Scientist: This site on an HTH asnC-type domain-containing protein from Pseudomonadota mixes greasy side chains, charged groups and a strand with exposed backbone. How does one small binder satisfy them all?

The target is: MPSLDRYDRQLLRLLQQDASQSVKQLAEAVNLSTTPCWKRLKRLADEGYIRARVALLDPEKLGLGLSVFVQVKTQRHNNAWLEDFARKVMSFEEVVEFYRMSGEWDYMLRVVVRDIAAYDAFYKRLIASVDGLSDISSNFAMEQIKNTTALPIDY

The starting minibinder is: SEEERRIQREARAAAREIKREAKKQGLSGEEYRDIMIEFLAAAVEKHGKAALAVSLSISEDFDQ

The two are predicted to dock like this:
């Protein structure tokens, strides 16, 4: 498989910051003519390097400024339970990140809500929907210092 | 800031007192959690997110 070259990586970096740029603007930014730039962008999209094109929203302006990091321990570890648990957690729109973790805690969720009362409502729905959880820890983000979707692809 | 650090210290102290009193009264983990939720909501309204210097942990050990 061909690896990413310098131009590919530069285009991906630019797209992570602003995907609304025209092919002409991107070509100028990376010192390519429009046709080779367009071919690279199409290949990067076709090969799945670009998963989606979405708007990034301001959670504070939308009243969704509370992030809660939830860690979960379970006594159940079989595949059937895991699949059911994952399906149920993924159905919650409040859950914007969901990880299976190494170490003492089995899972980590980032939950986005408007306030503490909304978090409590989410928590109660989660507990009612999922069996086999032994411990849950909720840590509130006091300040969001950095939150980016940009990947460090300039290695 | 000094004001944020003071708010954080006061929130932690209040949370410790709530936990101690809940255990003394034999409250269930659910009852304790409901009290903590009300406390945190009020503290955030008054002092902002600096008051969220505590975490909520629910385990079977609290109830029994």
């Amino acid at each position: 498989m061909p690896s990413l070259d310098r131009y590919d990586r530069q285009l991906l970096r630019l797209l992570q910051q602003d995907a609304s740029q025209s092919v002409k603007q991107l070509a100028e930014a990376v010192n390519l003519s429009t046709t080779p730039c367009w071919k690279r962008l199409k290949r990067l999209a076709d090969e799945g390097y670009i998963r989606a094109r979405v708007a990034l929203l301001d959670p504070e302006k939308l009243g969704l400024g509370l992030s809660v990091f939830v860690q979960v321990k379970t006594q159940r570890h079989n595949n059937a339970w895991l699949e059911d648990f994952a399906r149920k957690v993924m159905s919650f729109e409040e859950v914007v990140e969901f990880y299976r973790m190494s170490g003492e805690w089995d899972y980590m969720l980032r939950v986005v809500v408007r306030d503490i009362a909304a978090y409590d409502a989410f928590y109660k729905r989660l507990i009612a929907s999922v069996d086999g959880l032994s411990d849950i820890s909720s840590n509130f983000a006091m300040e969001q210092i950095k939150n980016t979707t940009a990947l460090p692809i300039d290695y | 800031s000094e004001e944020e650090r003071r708010i954080q210290r006061e929130a932690r102290a209040a949370a410790r007192e709530i936990k101690r009193e809940a255990k003394k009264q034999g409250l269930s983990g659910e009852e304790y959690r409901d009290i903590m939720i009300e406390f945190l909501a009020a503290a955030v309204e008054k002092h902002g997110k600096a008051a969220l210097a505590v975490s909520l942990s629910i385990s079977e050990d609290f109830d029994q």

Colleague: It begins with its second helix against the target's I116 and D120, and its strand paired with the target's I136 and S138. Every structure and change in binding here is a model's prediction, not an observation. Each trial makes one swap in the template, the best binder so far.

Scientist: Take S55T, in the loop before the binder's strand.

Colleague: The model finds it about as likely to bind. Serine only grazes the target's S138 and N139, while threonine hydrogen-bonds to N139. That brings no evident gain, so the template stays.

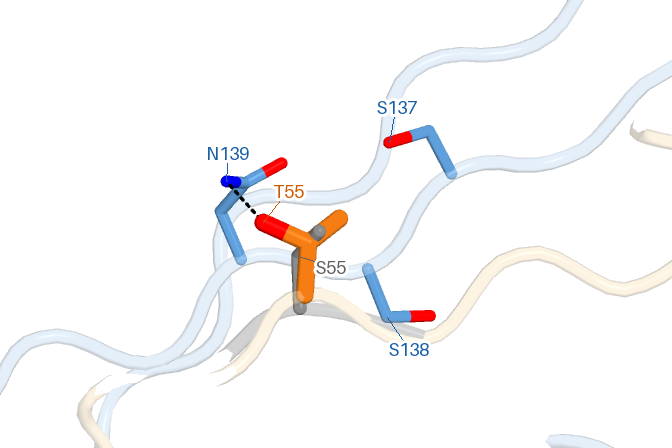
S55T near the target's S137, S138 and N139, with the old side chain gray, the new one orange and target residues blue. Only one of the repeated predictions is pictured each time, with dashes for its possible hydrogen bonds; a bond that most other predictions lack is treated as absent in the text.

Scientist: What about I37K, in the second helix?

Colleague: Less likely to bind, by the model. Isoleucine rests against the target's I116 and D120, and lysine yields no reliable pose. A positive charge might seem to suit D120, but losing a branched, nonpolar contact probably matters more.

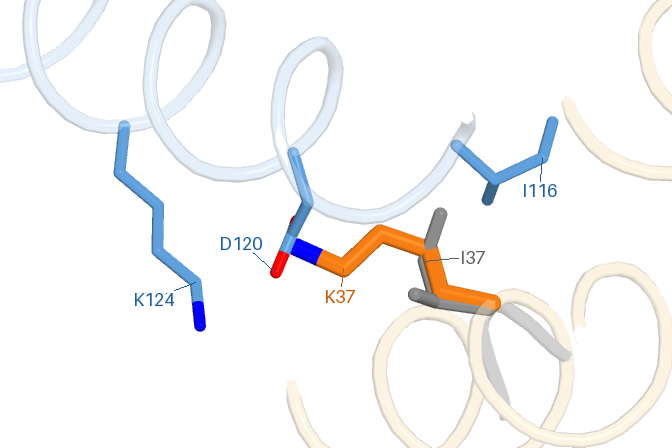
I37K laid onto the template's pose, with the target's I116, D120 and K124.

Scientist: And S59M, on the strand?

Colleague: That makes predicted binding less likely. Serine lightly brushes the target's S134 and D135. The methionine variant cannot be placed with confidence, perhaps because a long, greasy chain fits this polar spot poorly.

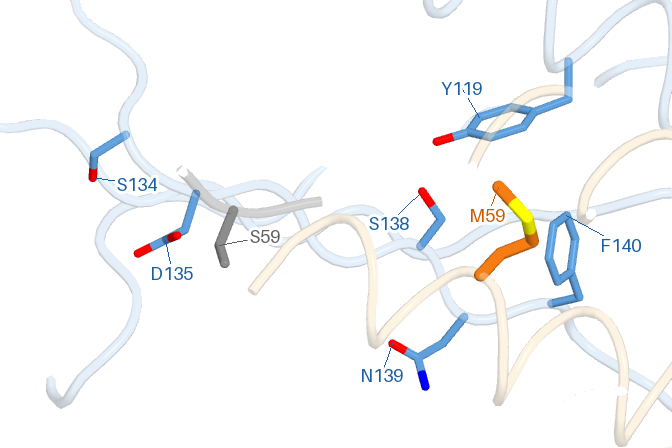
S59M overlaid on the template's pose, with the target's Y119, S134, D135 and S138 through F140.

Scientist: How does its neighbor fare with I58V?

Colleague: It is more likely to bind, by the model, and becomes the template. Isoleucine makes a backbone hydrogen bond with the target's I136, whereas valine only skims D135 and I136. Both are branched residues that favor strands, and the contacts don't explain the gain.

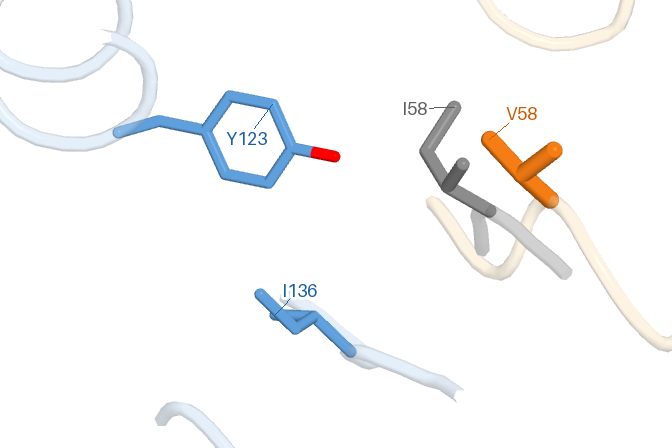
I58V beside the target's Y123 and I136.

Scientist: What does I37P do?

Colleague: The model makes it far less likely to bind. No dependable pose replaces isoleucine's contact with the target's I116 and D120. Proline lacks the amide hydrogen a helix needs, so it may distort the helix as well as giving up that contact.

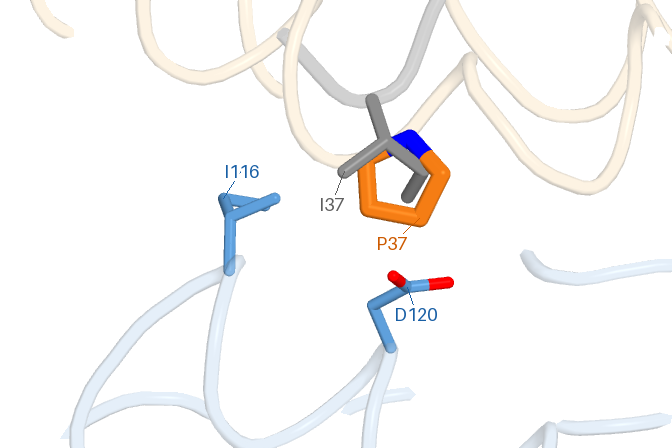
I37P superimposed on the template's pose, with the target's I116 and D120.

Scientist: Suppose the same helix takes D34Y.

Colleague: Binding is predicted to be less likely. Aspartate forms a salt bridge with the target's K124, despite lying near the like-charged D120. Tyrosine finds no lasting partner. Elsewhere, the binder's E60 gains a backbone bond to the target's S134, and the binder's L56 leaves the target's F140. The salt bridge seems worth the nearby repulsion.

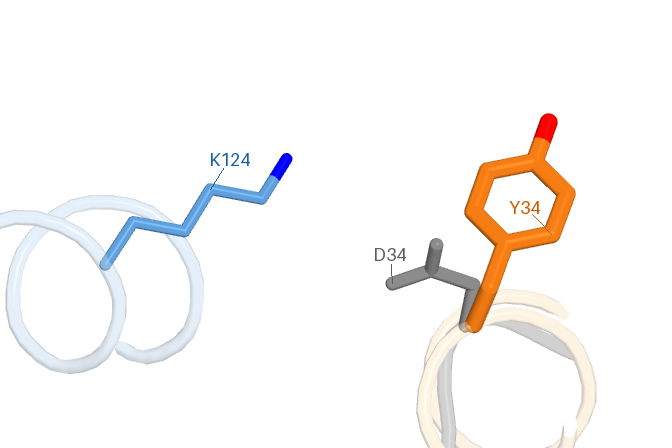
D34Y with the target's K124.

Scientist: What happens with K49D, in the loop after that helix?

Colleague: It comes out less likely to bind in the model. Lysine pairs with the target's own E60, hydrogen-bonds to its G65 backbone and leans on its M142. Aspartate merely grazes M142. The binder's E60 gains contact with the target's S134, but its A41 and L56 lose their packing. Reversing the charge near a glutamate is the probable cost.

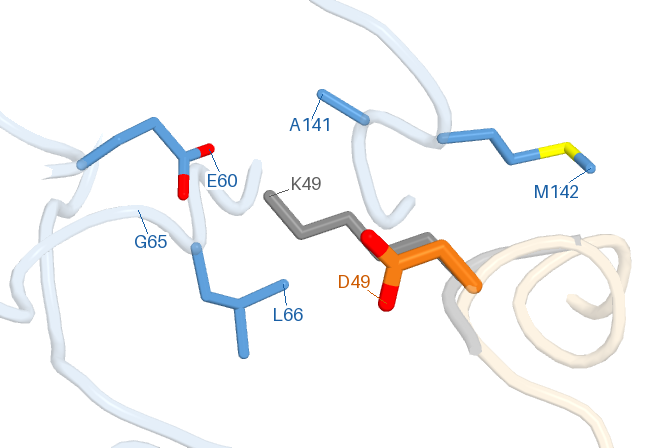
K49D among the target's E60, G65, L66, A141 and M142.

Scientist: And S57T, on the strand?

Colleague: By the model it is more likely to bind, so it joins V58 in the template. Serine hardly reaches the target's D135 through S137, while threonine hydrogen-bonds to S137 and nestles against it. The binder's E60 also bonds to the target's S134 backbone, though the binder's S55 and L56 lose packing. Threonine's branching may steady the strand while keeping a hydroxyl available.

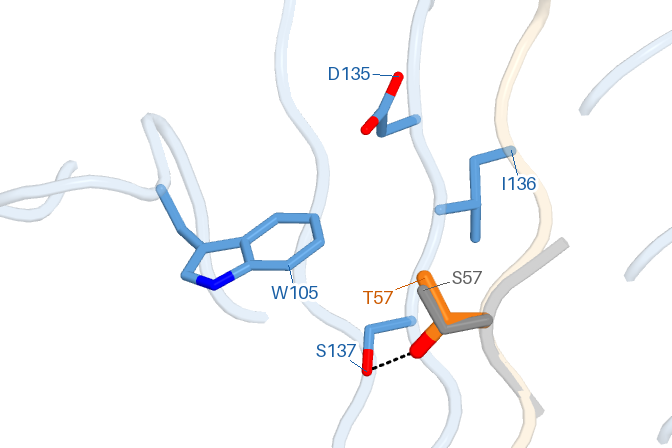
S57T with the target's W105, D135, I136 and S137.

Scientist: What about K24R, in the first helix?

Colleague: The predicted chance of binding is essentially unchanged. Neither side chain holds a contact with the target, and the charge is the same. The template keeps lysine.

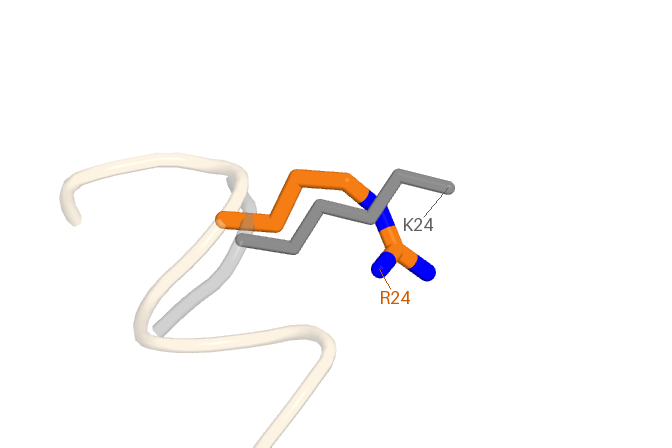
K24R, with no target residue close enough to draw.

Scientist: How does D34P compare with the template?

Colleague: Less likely to bind, the model says. Like tyrosine, proline gives up the salt bridge to the target's K124 and makes no stable contact instead. That shared loss points to the charge pair, though proline may also strain the helix.

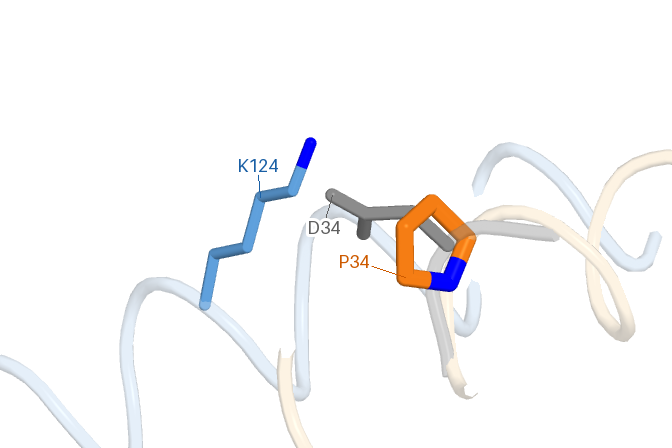
D34P alongside the target's K124.

Scientist: And R33H, next door?

Colleague: The model rates it more likely to bind, and it is carried forward. Arginine forms a salt bridge with the target's D120 and lies against Y123, but sits near the positive K124. Histidine hydrogen-bonds to D120 and keeps the Y123 contact without that like-charge pairing. Relief from repulsion may explain the gain, even as the binder's S59 loses packing against the target's D135.

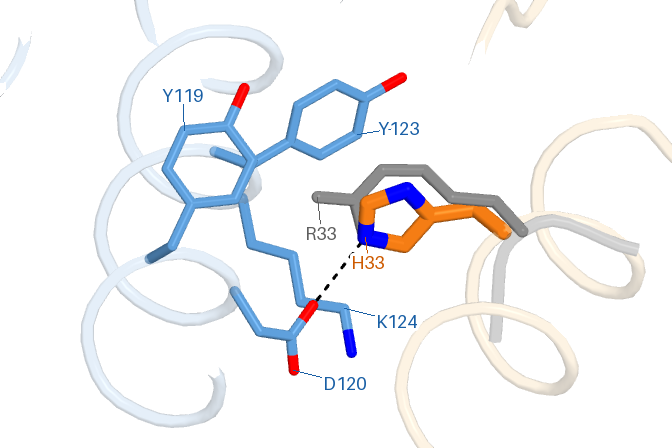
R33H among the target's Y119, D120, Y123 and K124.

Scientist: Where does L56Y leave the strand?

Colleague: The design is more likely to bind by the model, and tyrosine enters the template. Leucine here offers only a backbone bond to the target's S138. Tyrosine keeps that and presses against S138 and F140, so its broad ring plausibly covers the surface better. The binder's S55 regains the target's N139, while its K49 leaves the target's M142 and its T57 loses a hydrogen bond.

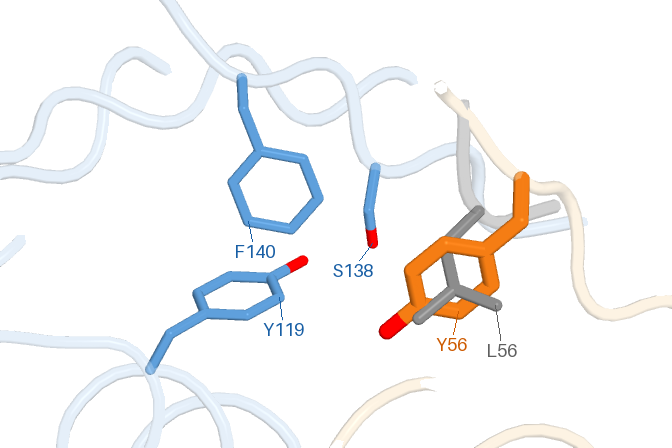
L56Y with the target's Y119, S138 and F140.

Scientist: What follows from H33Y?

Colleague: Predicted binding becomes much less likely. Tyrosine retains histidine's hydrogen bond to the target's D120 and its contact with Y123, and adds packing against D120. The binder's L52 and S55 gain contacts, but its Q8 and L40 lose the target's M142 and I116, respectively. The bigger ring may shift the helix, though the local contacts don't account for so large a drop.

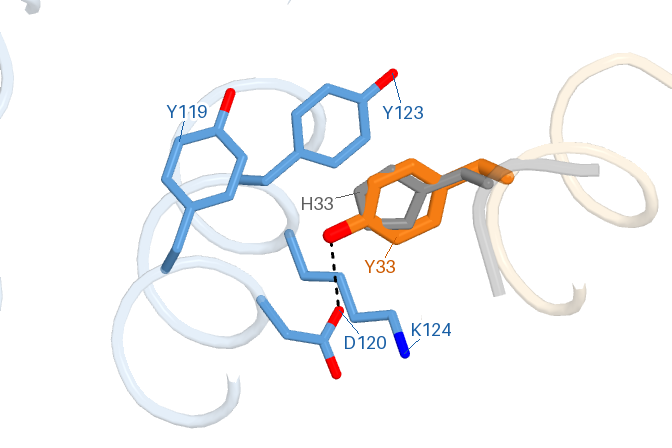
H33Y with the target's Y119, D120, Y123 and K124.

Scientist: And S55N, in the loop?

Colleague: It is neither clearly more nor less likely to bind, by the model. Serine now rests on the target's N139, and asparagine adds a hydrogen bond to it. As with threonine, the bond may just replace one to water. Serine stays.

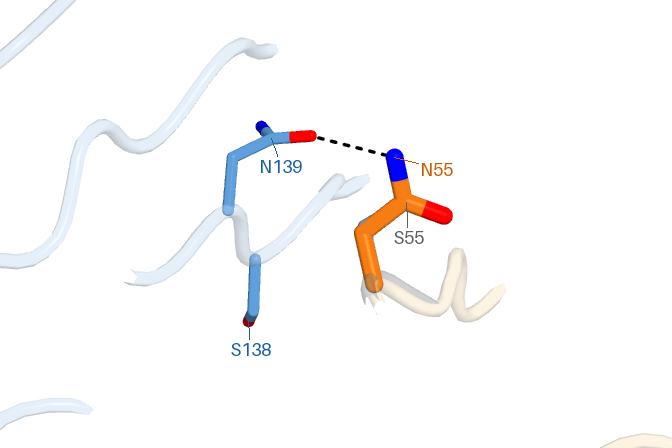
S55N beside the target's S138 and N139.

Scientist: What about A53N nearby?

Colleague: The model puts it roughly level with the template, which keeps alanine. Both residues touch the target's M142, and in the variant the binder's S55 hydrogen-bonds to the target's N139. There appears to be room for a polar group, but little reward.

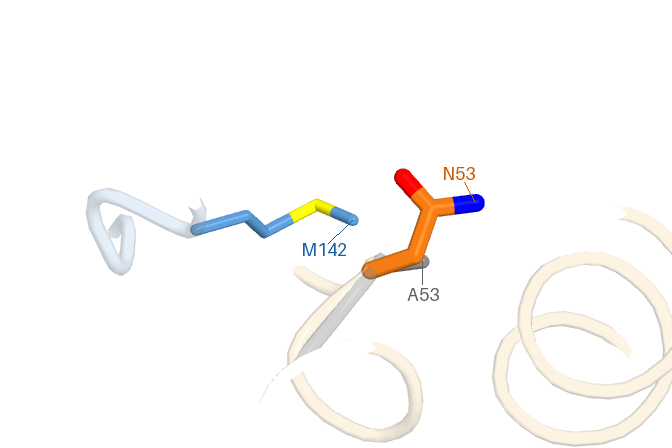
A53N next to the target's M142.

Scientist: How does that loop take L52Y?

Colleague: The variant is less likely to bind, according to the model. Leucine sits on the target's F140, and tyrosine reaches L66 and I116 too. However, the binder's K49 loses its hydrogen bond to the target's G65 backbone. The bulk may push the loop out of place despite touching more surface.

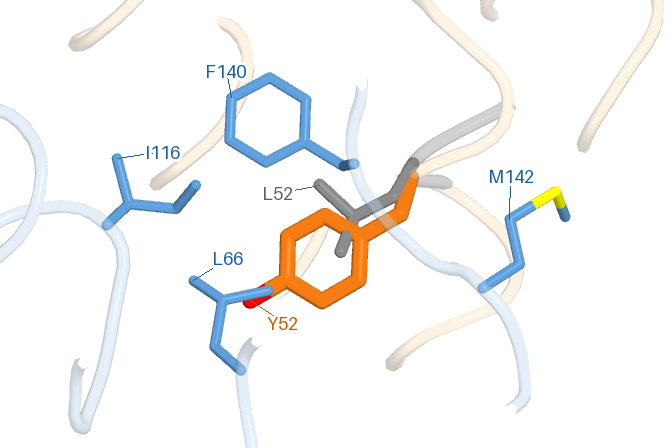
L52Y among the target's L66, I116, F140 and M142.

Scientist: What does H33F give?

Colleague: A design far less likely to bind, by the model. Phenylalanine lies against the target's Y119, D120 and Y123 but cannot make histidine's hydrogen bond to D120. Tyrosine keeps that bond and also fares badly, so the bulky, greasy ring they share is the likelier problem.

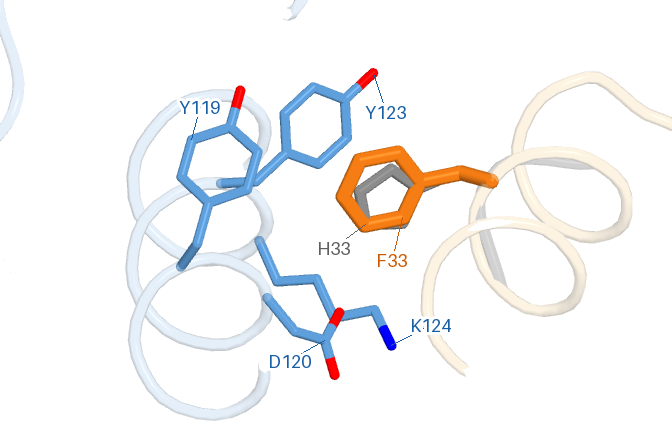
H33F with the target's Y119, D120, Y123 and K124.

Scientist: And L40K, in the second helix?

Colleague: The model sees binding as much less likely. Lysine touches the target's I116 and F140 just as leucine does, and the binder's S55 gains a hydrogen bond to the target's N139. But lysine brings a charge onto a nonpolar patch with no partner, which probably carries a steep cost in lost hydration.

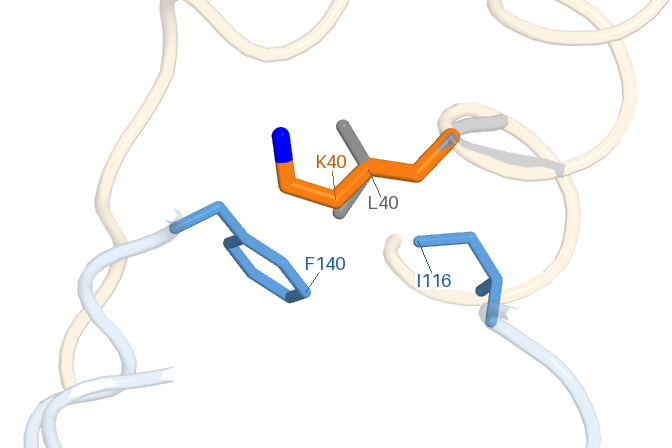
L40K against the target's I116 and F140.

Scientist: Which design comes out best overall?

Colleague: The one carrying I58V, S57T, R33H and L56Y. It is far more likely to bind than the start, by the model, and its interface is predicted with confidence.

Its sequence is: SEEERRIQREARAAAREIKREAKKQGLSGEEYHDIMIEFLAAAVEKHGKAALAVSYTVSEDFDQ

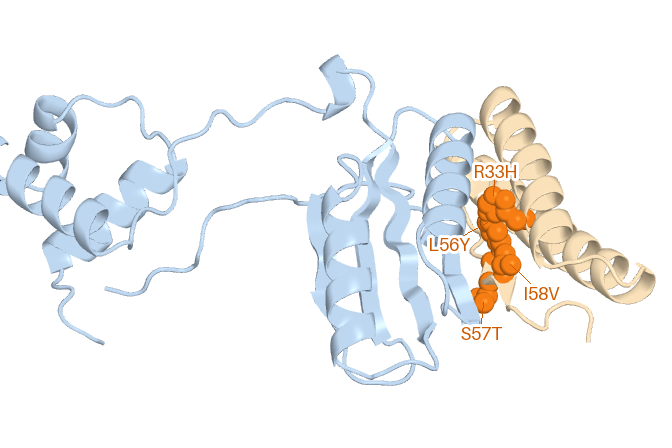
The final complex, with the target pale blue, the binder pale orange and side chains that differ from the start as orange spheres.

Scientist: So what does this target want from a binder?

Colleague: The predictions favor nonpolar, aliphatic side chains at the binder's I37, L40 and L52, covering the target's I116 and F140. They favor a compact polar ring, H33, against the target's D120 and Y123, an acidic D34 facing the target's K124, and a basic K49 facing the target's E60.

The binder's strand pairs with the target's backbone from S134 to S138. It does best in the model with aromatic Y56 reaching the target's F140, branched T57 and V58, and a small, polar S59. Binder positions 24, 53 and 55 tolerate the modest swaps tried.

The predictions argue against lysine on the greasy patch, proline in the second helix, losing either salt bridge at binder positions 34 and 49, and bulkier replacements at 33, 52 or 59. An added contact is no guarantee of better predicted binding if the side chain's size or charge doesn't suit its surroundings.